# Fitting a nanobody to the ribonuclease VapC

The surface of bacterial VapC that this nanobody covers is made mostly of short helices and their adjoining loops, with greasy and polar side chains lying close together. None of these binders has been made or assayed, so all structures and effects on binding are computed predictions.

The target sequence is: MAALLLDTCAVLWIANGEDVSQPCRQAVDEAAQNDEILISPITAWEIGTLVRKGRIALSMAPDAWFDAALALPGMRLAPMPPRTLIASAFLPGTPPTDPADRIIAATARAEGLVLVTRDKWLLSYGEEGHVRVLPC

The starting nanobody is: EVQLVESGGGLVQAGGSLGLSCSASGLFFIFKAMGWYRQAPGKQREFVARISPVGETNYADTVKGRFTISRDNAKNTVYLQMNSLKPEDTAVYYCSSETISGREYWGQGTLVTVSS

A model of the two together, with the target as the first chain:
């Protein structure tokens, strides 16, 4: 099984134990056994922004929450080097317009990861063949 | 949905031992802190034991040294081994689960009665 990259919403769903598709549950469980669940540093920015805007509420400070999510079994931080950030600006096809989605897609492409998401724009980008996706 | 089902409750004499188990269904058991709470008749529910996703354990002072919490991630099951039982351990024991976001799920409870 390929290593997984969770988009920001997937991190929130999985950490909260919400229902996801059976293929997603199986893939996450397998990846966790191999320490192959990756979270992008851009997700930390997104979570902080969502809390600031009142779009979500957390049980602890956003930085403490993110640290706790990374401490879960099998989770680790994805790399985000300057070349991947630059690549996110030049994605082929019809990429998402949101900068965080672009960075997440570029990370998945650069690192050979399967992107776990429900975002219709990221799923559509996967249908174009530019990133591997797992609907969740 | 997460569903928690306790088993193993029953009647036991003081000084005896009893093992409780709690089967979790739903998702991502490996990411949940699991715990046991108990409620004696006419009392408030009280903490008994907790085990984190990475296996770190915490116990109430009243049960330290007598009770052991453990988890089996392959079976999605958490256990409470209760030794040296006392009549004051008589209670309904509830399995709980908690995510890092503080969302909690509870089982229906299993009755443990310790006779003197």
């Amino acid at each position: 099984m390929a290593a997984l990259l969770l988009d920001t919403c997937a991190v929130l769903w999985i950490a909260n134990g919400e229902d996801v598709s059976q293929p997603c549950r199986q893939a996450v469980d397998e990846a966790a056994q191999n320490d192959e669940i990756l979270i992008s540093p851009i997700t930390a920015w997104e979570i902080g922004t969502l809390v600031r805007k009142g779009r979500i509420a957390l049980s602890m400070a956003p930085d403490a929450w993110f640290d706790a999510a990374l401490a879960l079994p099998g989770m680790r931080l994805a790399p985000m080097p300057p070349r991947t950030l630059i690549a996110s600006a030049f994605l082929p096809g019809t990429p998402p317009t949101d900068p965080a989605d672009r960075i997440i897609a570029a990370t998945a492409r650069a690192e050979g990861l399967v992107l776990v998401t429900r975002d219709k724009w990221l799923l559509s980008y996967g249908e174009e063949g530019h990133v591997r996706v797992l609907p969740c | 949905e997460v569903q928690l089902v306790e088993s193993g409750g029953g009647l036991v004499q003081a000084g005896g031992s009893l093992g409780l188990s709690c089967s979790a269904s739903g998702l991502f058991f490996i990411f949940k802190a699991m715990g046991w709470y108990r409620q004696a008749p006419g009392k408030q529910r009280e903490f008994v034991a907790r085990i984190s996703p990475v296996g770190e354990t915490n116990y109430a002072d009243t049960v330290k040294g007598r009770f052991t919490i453990s988890r089996d991630n392959a079976k999605n099951t958490v256990y409470l081994q209760m030794n040296s039982l006392k009549p004051e351990d008589t209670a309904v024991y509830y399995c709980s689960s908690e995510t890092i976001s503080g969302r909690e799920y509870w089982g229906q409870g299993t009755l443990v009665t310790v006779s003197s």

Residues are numbered sequentially along each chain, without an antibody numbering scheme. Each candidate is built on the baseline, the best design so far, and compared with it.

## The CDR3 and CDR1 contacts

Is S101P, in the binder's CDR3, likely to harm binding? Yes, it is predicted to be very harmful. In the baseline, S101 hydrogen-bonds to the target's N16 and W65, whereas the proline candidate has no reliable docked position. Proline lacks both a hydroxyl and a backbone NH, and it restricts the loop's shape, any of which could explain the loss.

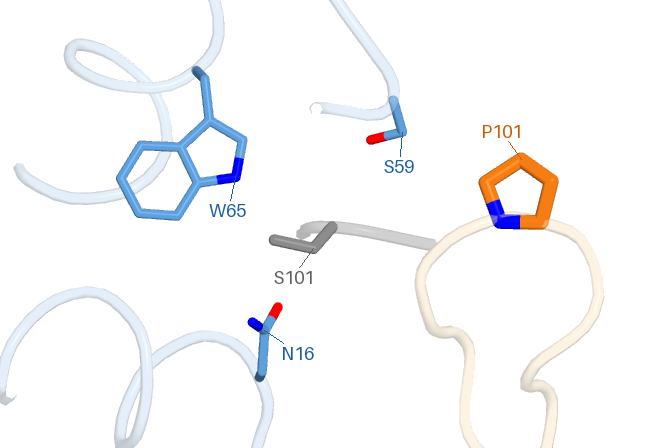
S101P near target N16, S59 and W65, with the candidate laid onto the baseline's pose, the old side chain gray, the new one orange and target residues blue. Here and below, any dashes link polar atoms that lie close in one sampled model; the text counts only contacts that most of the models share.

Should we expect F31V, in CDR1, to leave binding intact or change it? The prediction is a large change for the worse. The binder's F31 rests against the target's I14, V28, A32, L72, P73 and M75, a hydrophobic patch assembled from distant parts of the sequence. With valine, the complex cannot be placed with confidence. Valine is greasy too, but probably too short to span this patch.

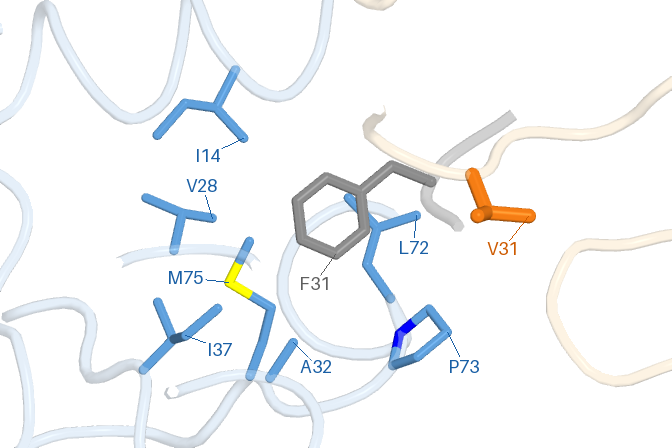
F31V, laid onto the baseline's pose, among target I14, V28, A32, I37, L72, P73 and M75.

If the binder carried F31T, would it bind more strongly? No, predicted binding weakens greatly, and again no dependable pose emerges. Threonine is about the size of valine and brings a hydroxyl to the nonpolar surface that the ring covers in the baseline. Since valine also fares badly, lost bulk is the simplest shared explanation.

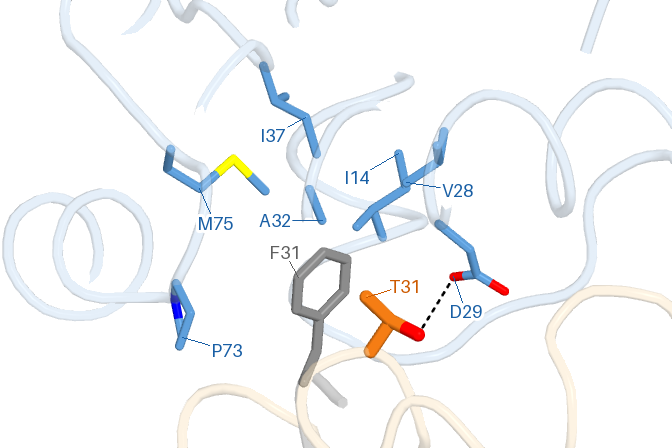
F31T with target I14, V28, D29, A32, I37, P73 and M75.

Is S101I likely to be detrimental? Yes, it is predicted to weaken binding, and the pose becomes uncertain. Isoleucine keeps the backbone NH that proline lacks, but its side chain cannot replace serine's hydrogen bonds to the target's N16 and W65. Together, these replacements suggest that the site prefers a polar partner.

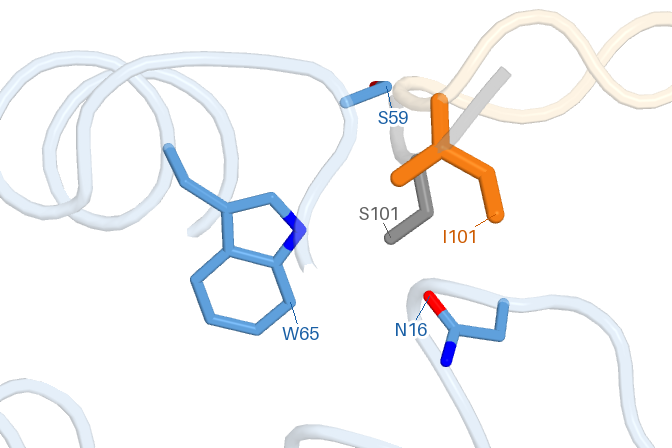
S101I beside target N16, S59 and W65.

Would R103Y, further along CDR3, preserve binding or alter it? Computed binding stays about the same. The binder's R103 only grazes the target's N16 and E18, while tyrosine settles against N16. The ring seems to trade one modest contact for another, and the baseline keeps its arginine.

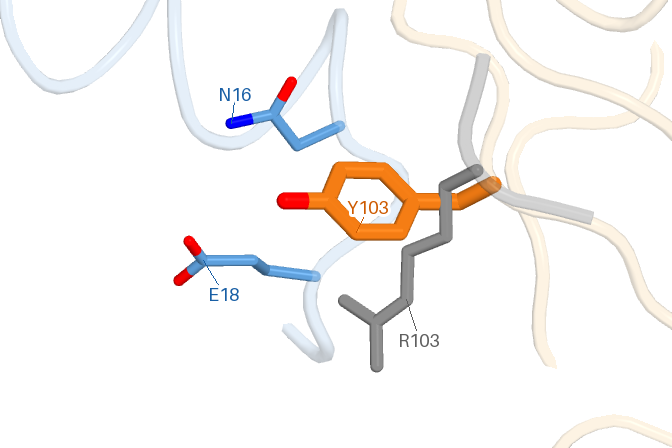
R103Y next to target N16 and E18.

Would F31Y together with R103L strengthen binding? No, the pair is predicted to weaken it greatly, leaving no trustworthy pose. Tyrosine adds a hydroxyl to the ring on the target's hydrophobic patch, and leucine removes the charge near the target's N16 and E18. The earlier sensitivity of binder position 31 makes tyrosine the likelier culprit, but neither replacement is tried alone.

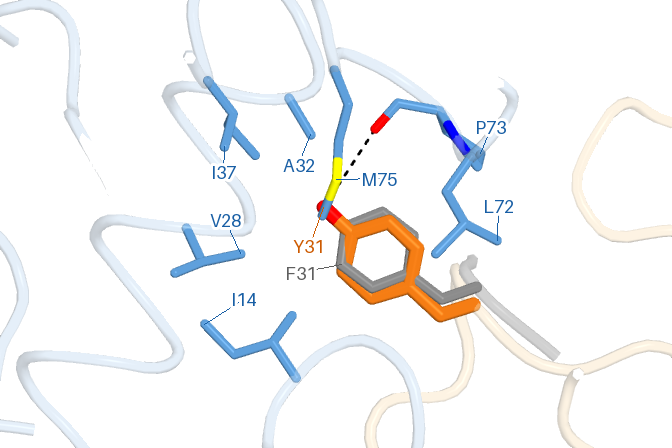
F31Y among target I14, V28, A32, I37, L72, P73 and M75.

Is S101W combined with R103K likely to hurt? Yes, predicted binding is worse, and the docking is unreliable. Tryptophan puts a bulky ring where a small hydroxyl meets the target's N16 and W65, while lysine keeps the positive charge at binder position 103. Crowding by tryptophan is plausible, though the two effects cannot be separated.

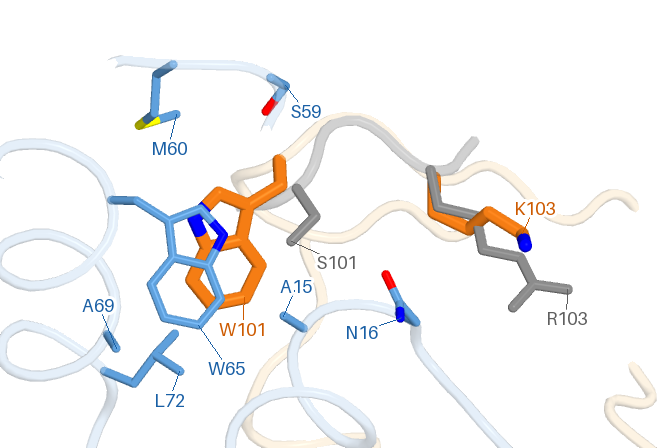
S101W and R103K with target A15, N16, S59, M60, W65, A69 and L72.

## The edge of CDR1

Should we expect I30R to leave binding as it is or change it? It is predicted to change it for the better. The binder's I30 merely brushes the target's D29, A32 and P73. Arginine forms a salt bridge with D29 and lies against A32, so its long, positively charged side chain appears well matched to this acidic spot on a helix. Elsewhere, the binder's T99 gains a hydrogen bond to the backbone of target A15. This candidate becomes the baseline.

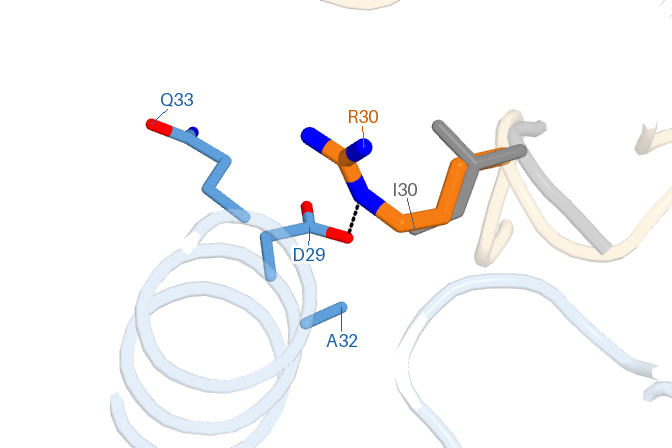
I30R beside target D29, A32 and Q33.

## Along the CDR3 loop

If the binder carried I100L, would it hold the target more tightly? No, predicted binding is about the same. Like isoleucine, leucine nestles against the target's A15, W65, A68 and A69 and keeps a backbone hydrogen bond to S59, so this nonpolar site seems to accept either shape. Nearby, the binder's T99 loses its packing on target A15 and S101 loses its hydrogen bond to target W65, with no evident net cost. The baseline is unchanged.

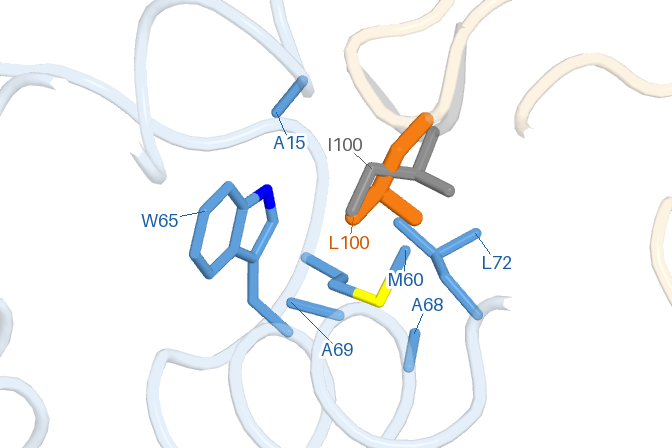
I100L among target A15, M60, W65, A68, A69 and L72.

Is I100L paired with S101N likely to be harmful? No, the pair is predicted to be beneficial. The binder's L100 keeps isoleucine's contacts, and N101 retains serine's hydrogen bonds to the target's N16 and W65. N101 also hydrogen-bonds to the backbone of target S59, rests on target A15 and forms a main-chain hydrogen bond with it. Against these gains, the binder's T99 stops packing on A15, and R103 gives up a hydrogen bond to the N16 backbone.

Because I100L alone is neutral, asparagine probably supplies the improvement, at least alongside leucine. Its amide reaches further than a hydroxyl and can both donate and accept hydrogen bonds. Both replacements join the baseline.

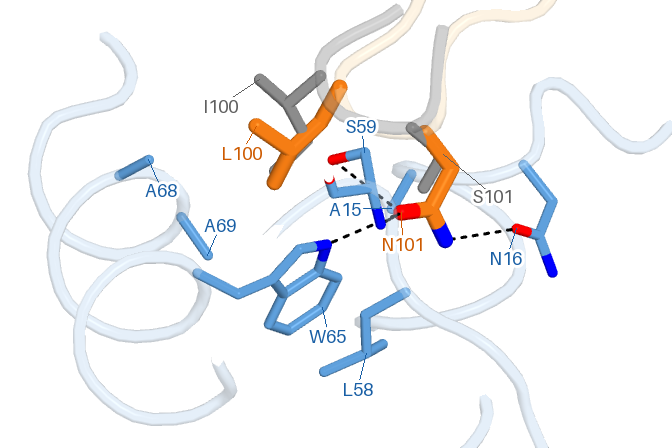
I100L and S101N with target A15, N16, L58, S59, W65, A68 and A69.

Would R103M leave binding intact or shift it? The prediction is a shift for the worse. In this baseline, the binder's R103 hydrogen-bonds to the backbone of target G17, whereas methionine finds no lasting contact. The binder's T99, L100 and N101 each lose an interaction with target A15, although its R30 gains packing on target Q33 and P73. Arginine may now help to seat the whole loop. The neutral result for tyrosine comes from an earlier baseline, so it need not carry over.

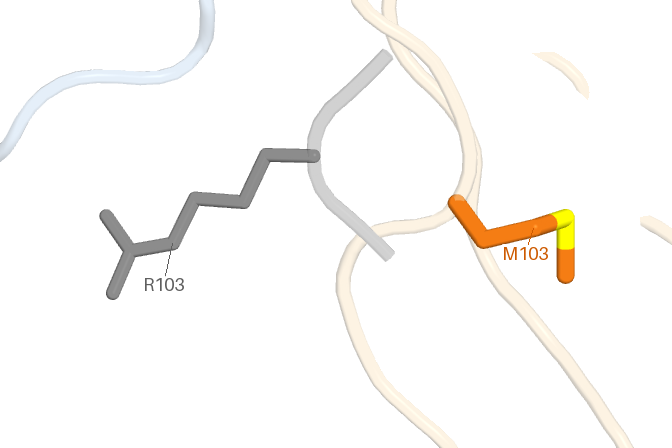
R103M, with the old binder laid onto the new pose and no target residue close enough to be drawn.

## CDR1 and CDR2 at the rim

Would A33S in the binder's CDR1 make binding stronger? No, computed binding hardly changes. Neither alanine nor serine keeps in touch with the target, so the added hydroxyl apparently has nothing there to engage. Alanine stays.

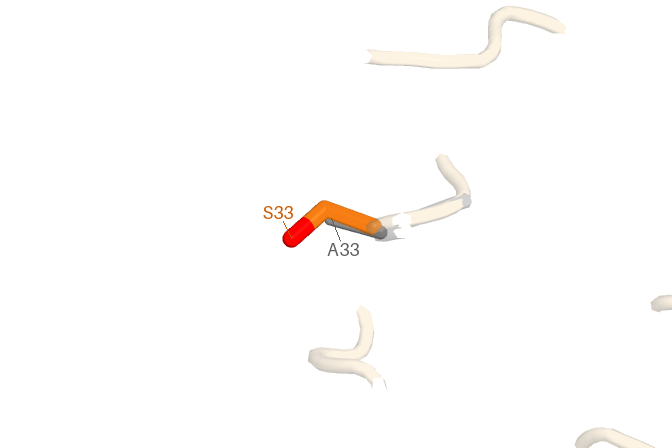
A33S, with no target residue near enough to be drawn.

Is G26W, also in CDR1, likely to be damaging? Yes, the predicted harm is large, and no confident placement remains. The binder's G26 makes only glancing contact with the target's R25, which does little to explain the result. Tryptophan may crowd that helix, or the loop may need a backbone conformation that glycine adopts more easily.

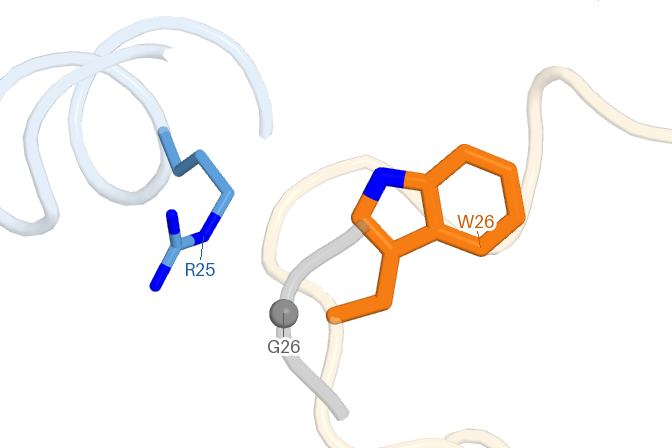
G26W, laid onto the baseline's pose, beside target R25.

Should we expect V54D, in CDR2, to maintain binding or change it? It is predicted to make binding worse. The binder's V54 lightly touches the target's A71, while aspartate makes no steady contact, and the binder's N101 also loses its packing on target A15. A charge may be unwelcome next to this nonpolar surface, though such small contact changes leave the cause uncertain.

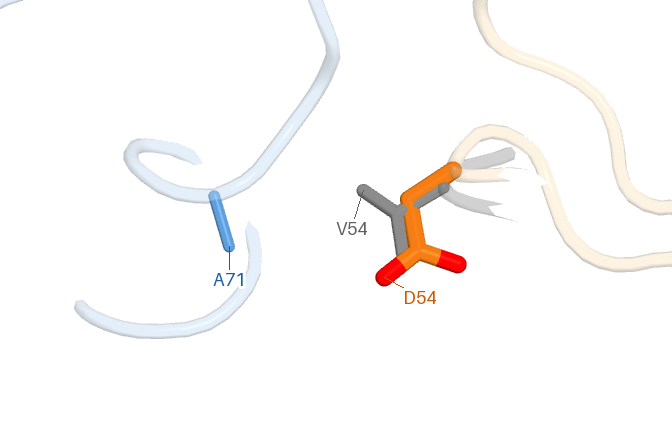
V54D near target A71.

If the binder carried K32N in CDR1, would its binding get stronger? Yes, it is predicted to. Neither lysine nor asparagine has a persistent contact with the target, and the only other change is that the binder's L100 stops packing on target A68. The contacts do not explain the gain, which might come indirectly from loop shape or charge. The replacement is carried forward.

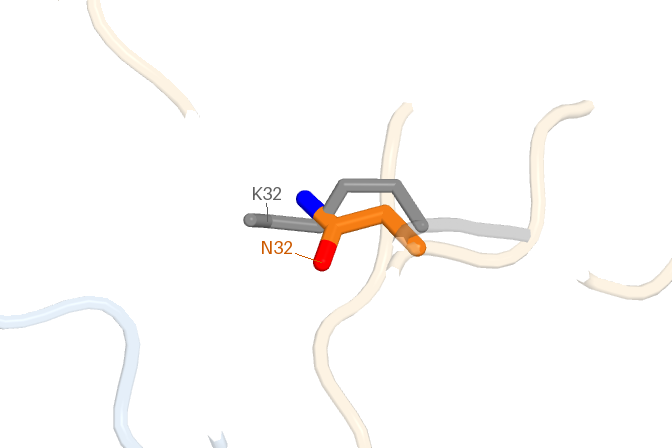
K32N, with no target residue close enough to be drawn.

## The whole interface

The best design carries I30R, K32N, I100L and S101N. Its modelled interface is confident, and its predicted binding is far better than that of the starting nanobody.

Its sequence is: EVQLVESGGGLVQAGGSLGLSCSASGLFFRFNAMGWYRQAPGKQREFVARISPVGETNYADTVKGRFTISRDNAKNTVYLQMNSLKPEDTAVYYCSSETLNGREYWGQGTLVTVSS

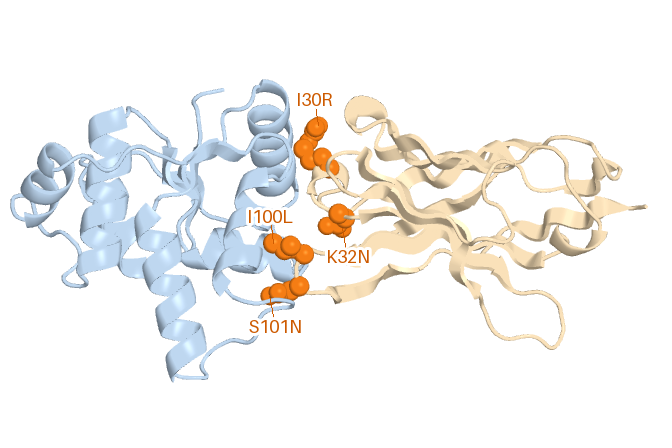
The final complex, with the target pale blue, the binder pale orange and the side chains that differ from the start shown as orange spheres.

Against VapC, the predictions favor phenylalanine at binder position 31, covering the target's hydrophobic patch around I14, V28, L72 and M75. The binder's F28 and P53 pack alongside it, although neither is varied here. At the edge of the patch, they favor arginine at binder position 30, paired with target D29.

In CDR3, they favor leucine or isoleucine at position 100, against target A15, W65 and A69. Next to leucine, position 101 does best with asparagine, a compact polar residue that hydrogen-bonds to target N16, W65 and the nearby backbone. With that pair in place, arginine at 103 is worth keeping for its hold on the backbone of target G17. Asparagine is also preferred to lysine at binder position 32, for unclear reasons.

The binder replacements that the predictions disfavor are small side chains at 31, proline or bulky hydrophobic residues at 101, methionine at 103, tryptophan at 26 and aspartate at 54. Tyrosine at 31 is suspect too, though it is only seen alongside another change.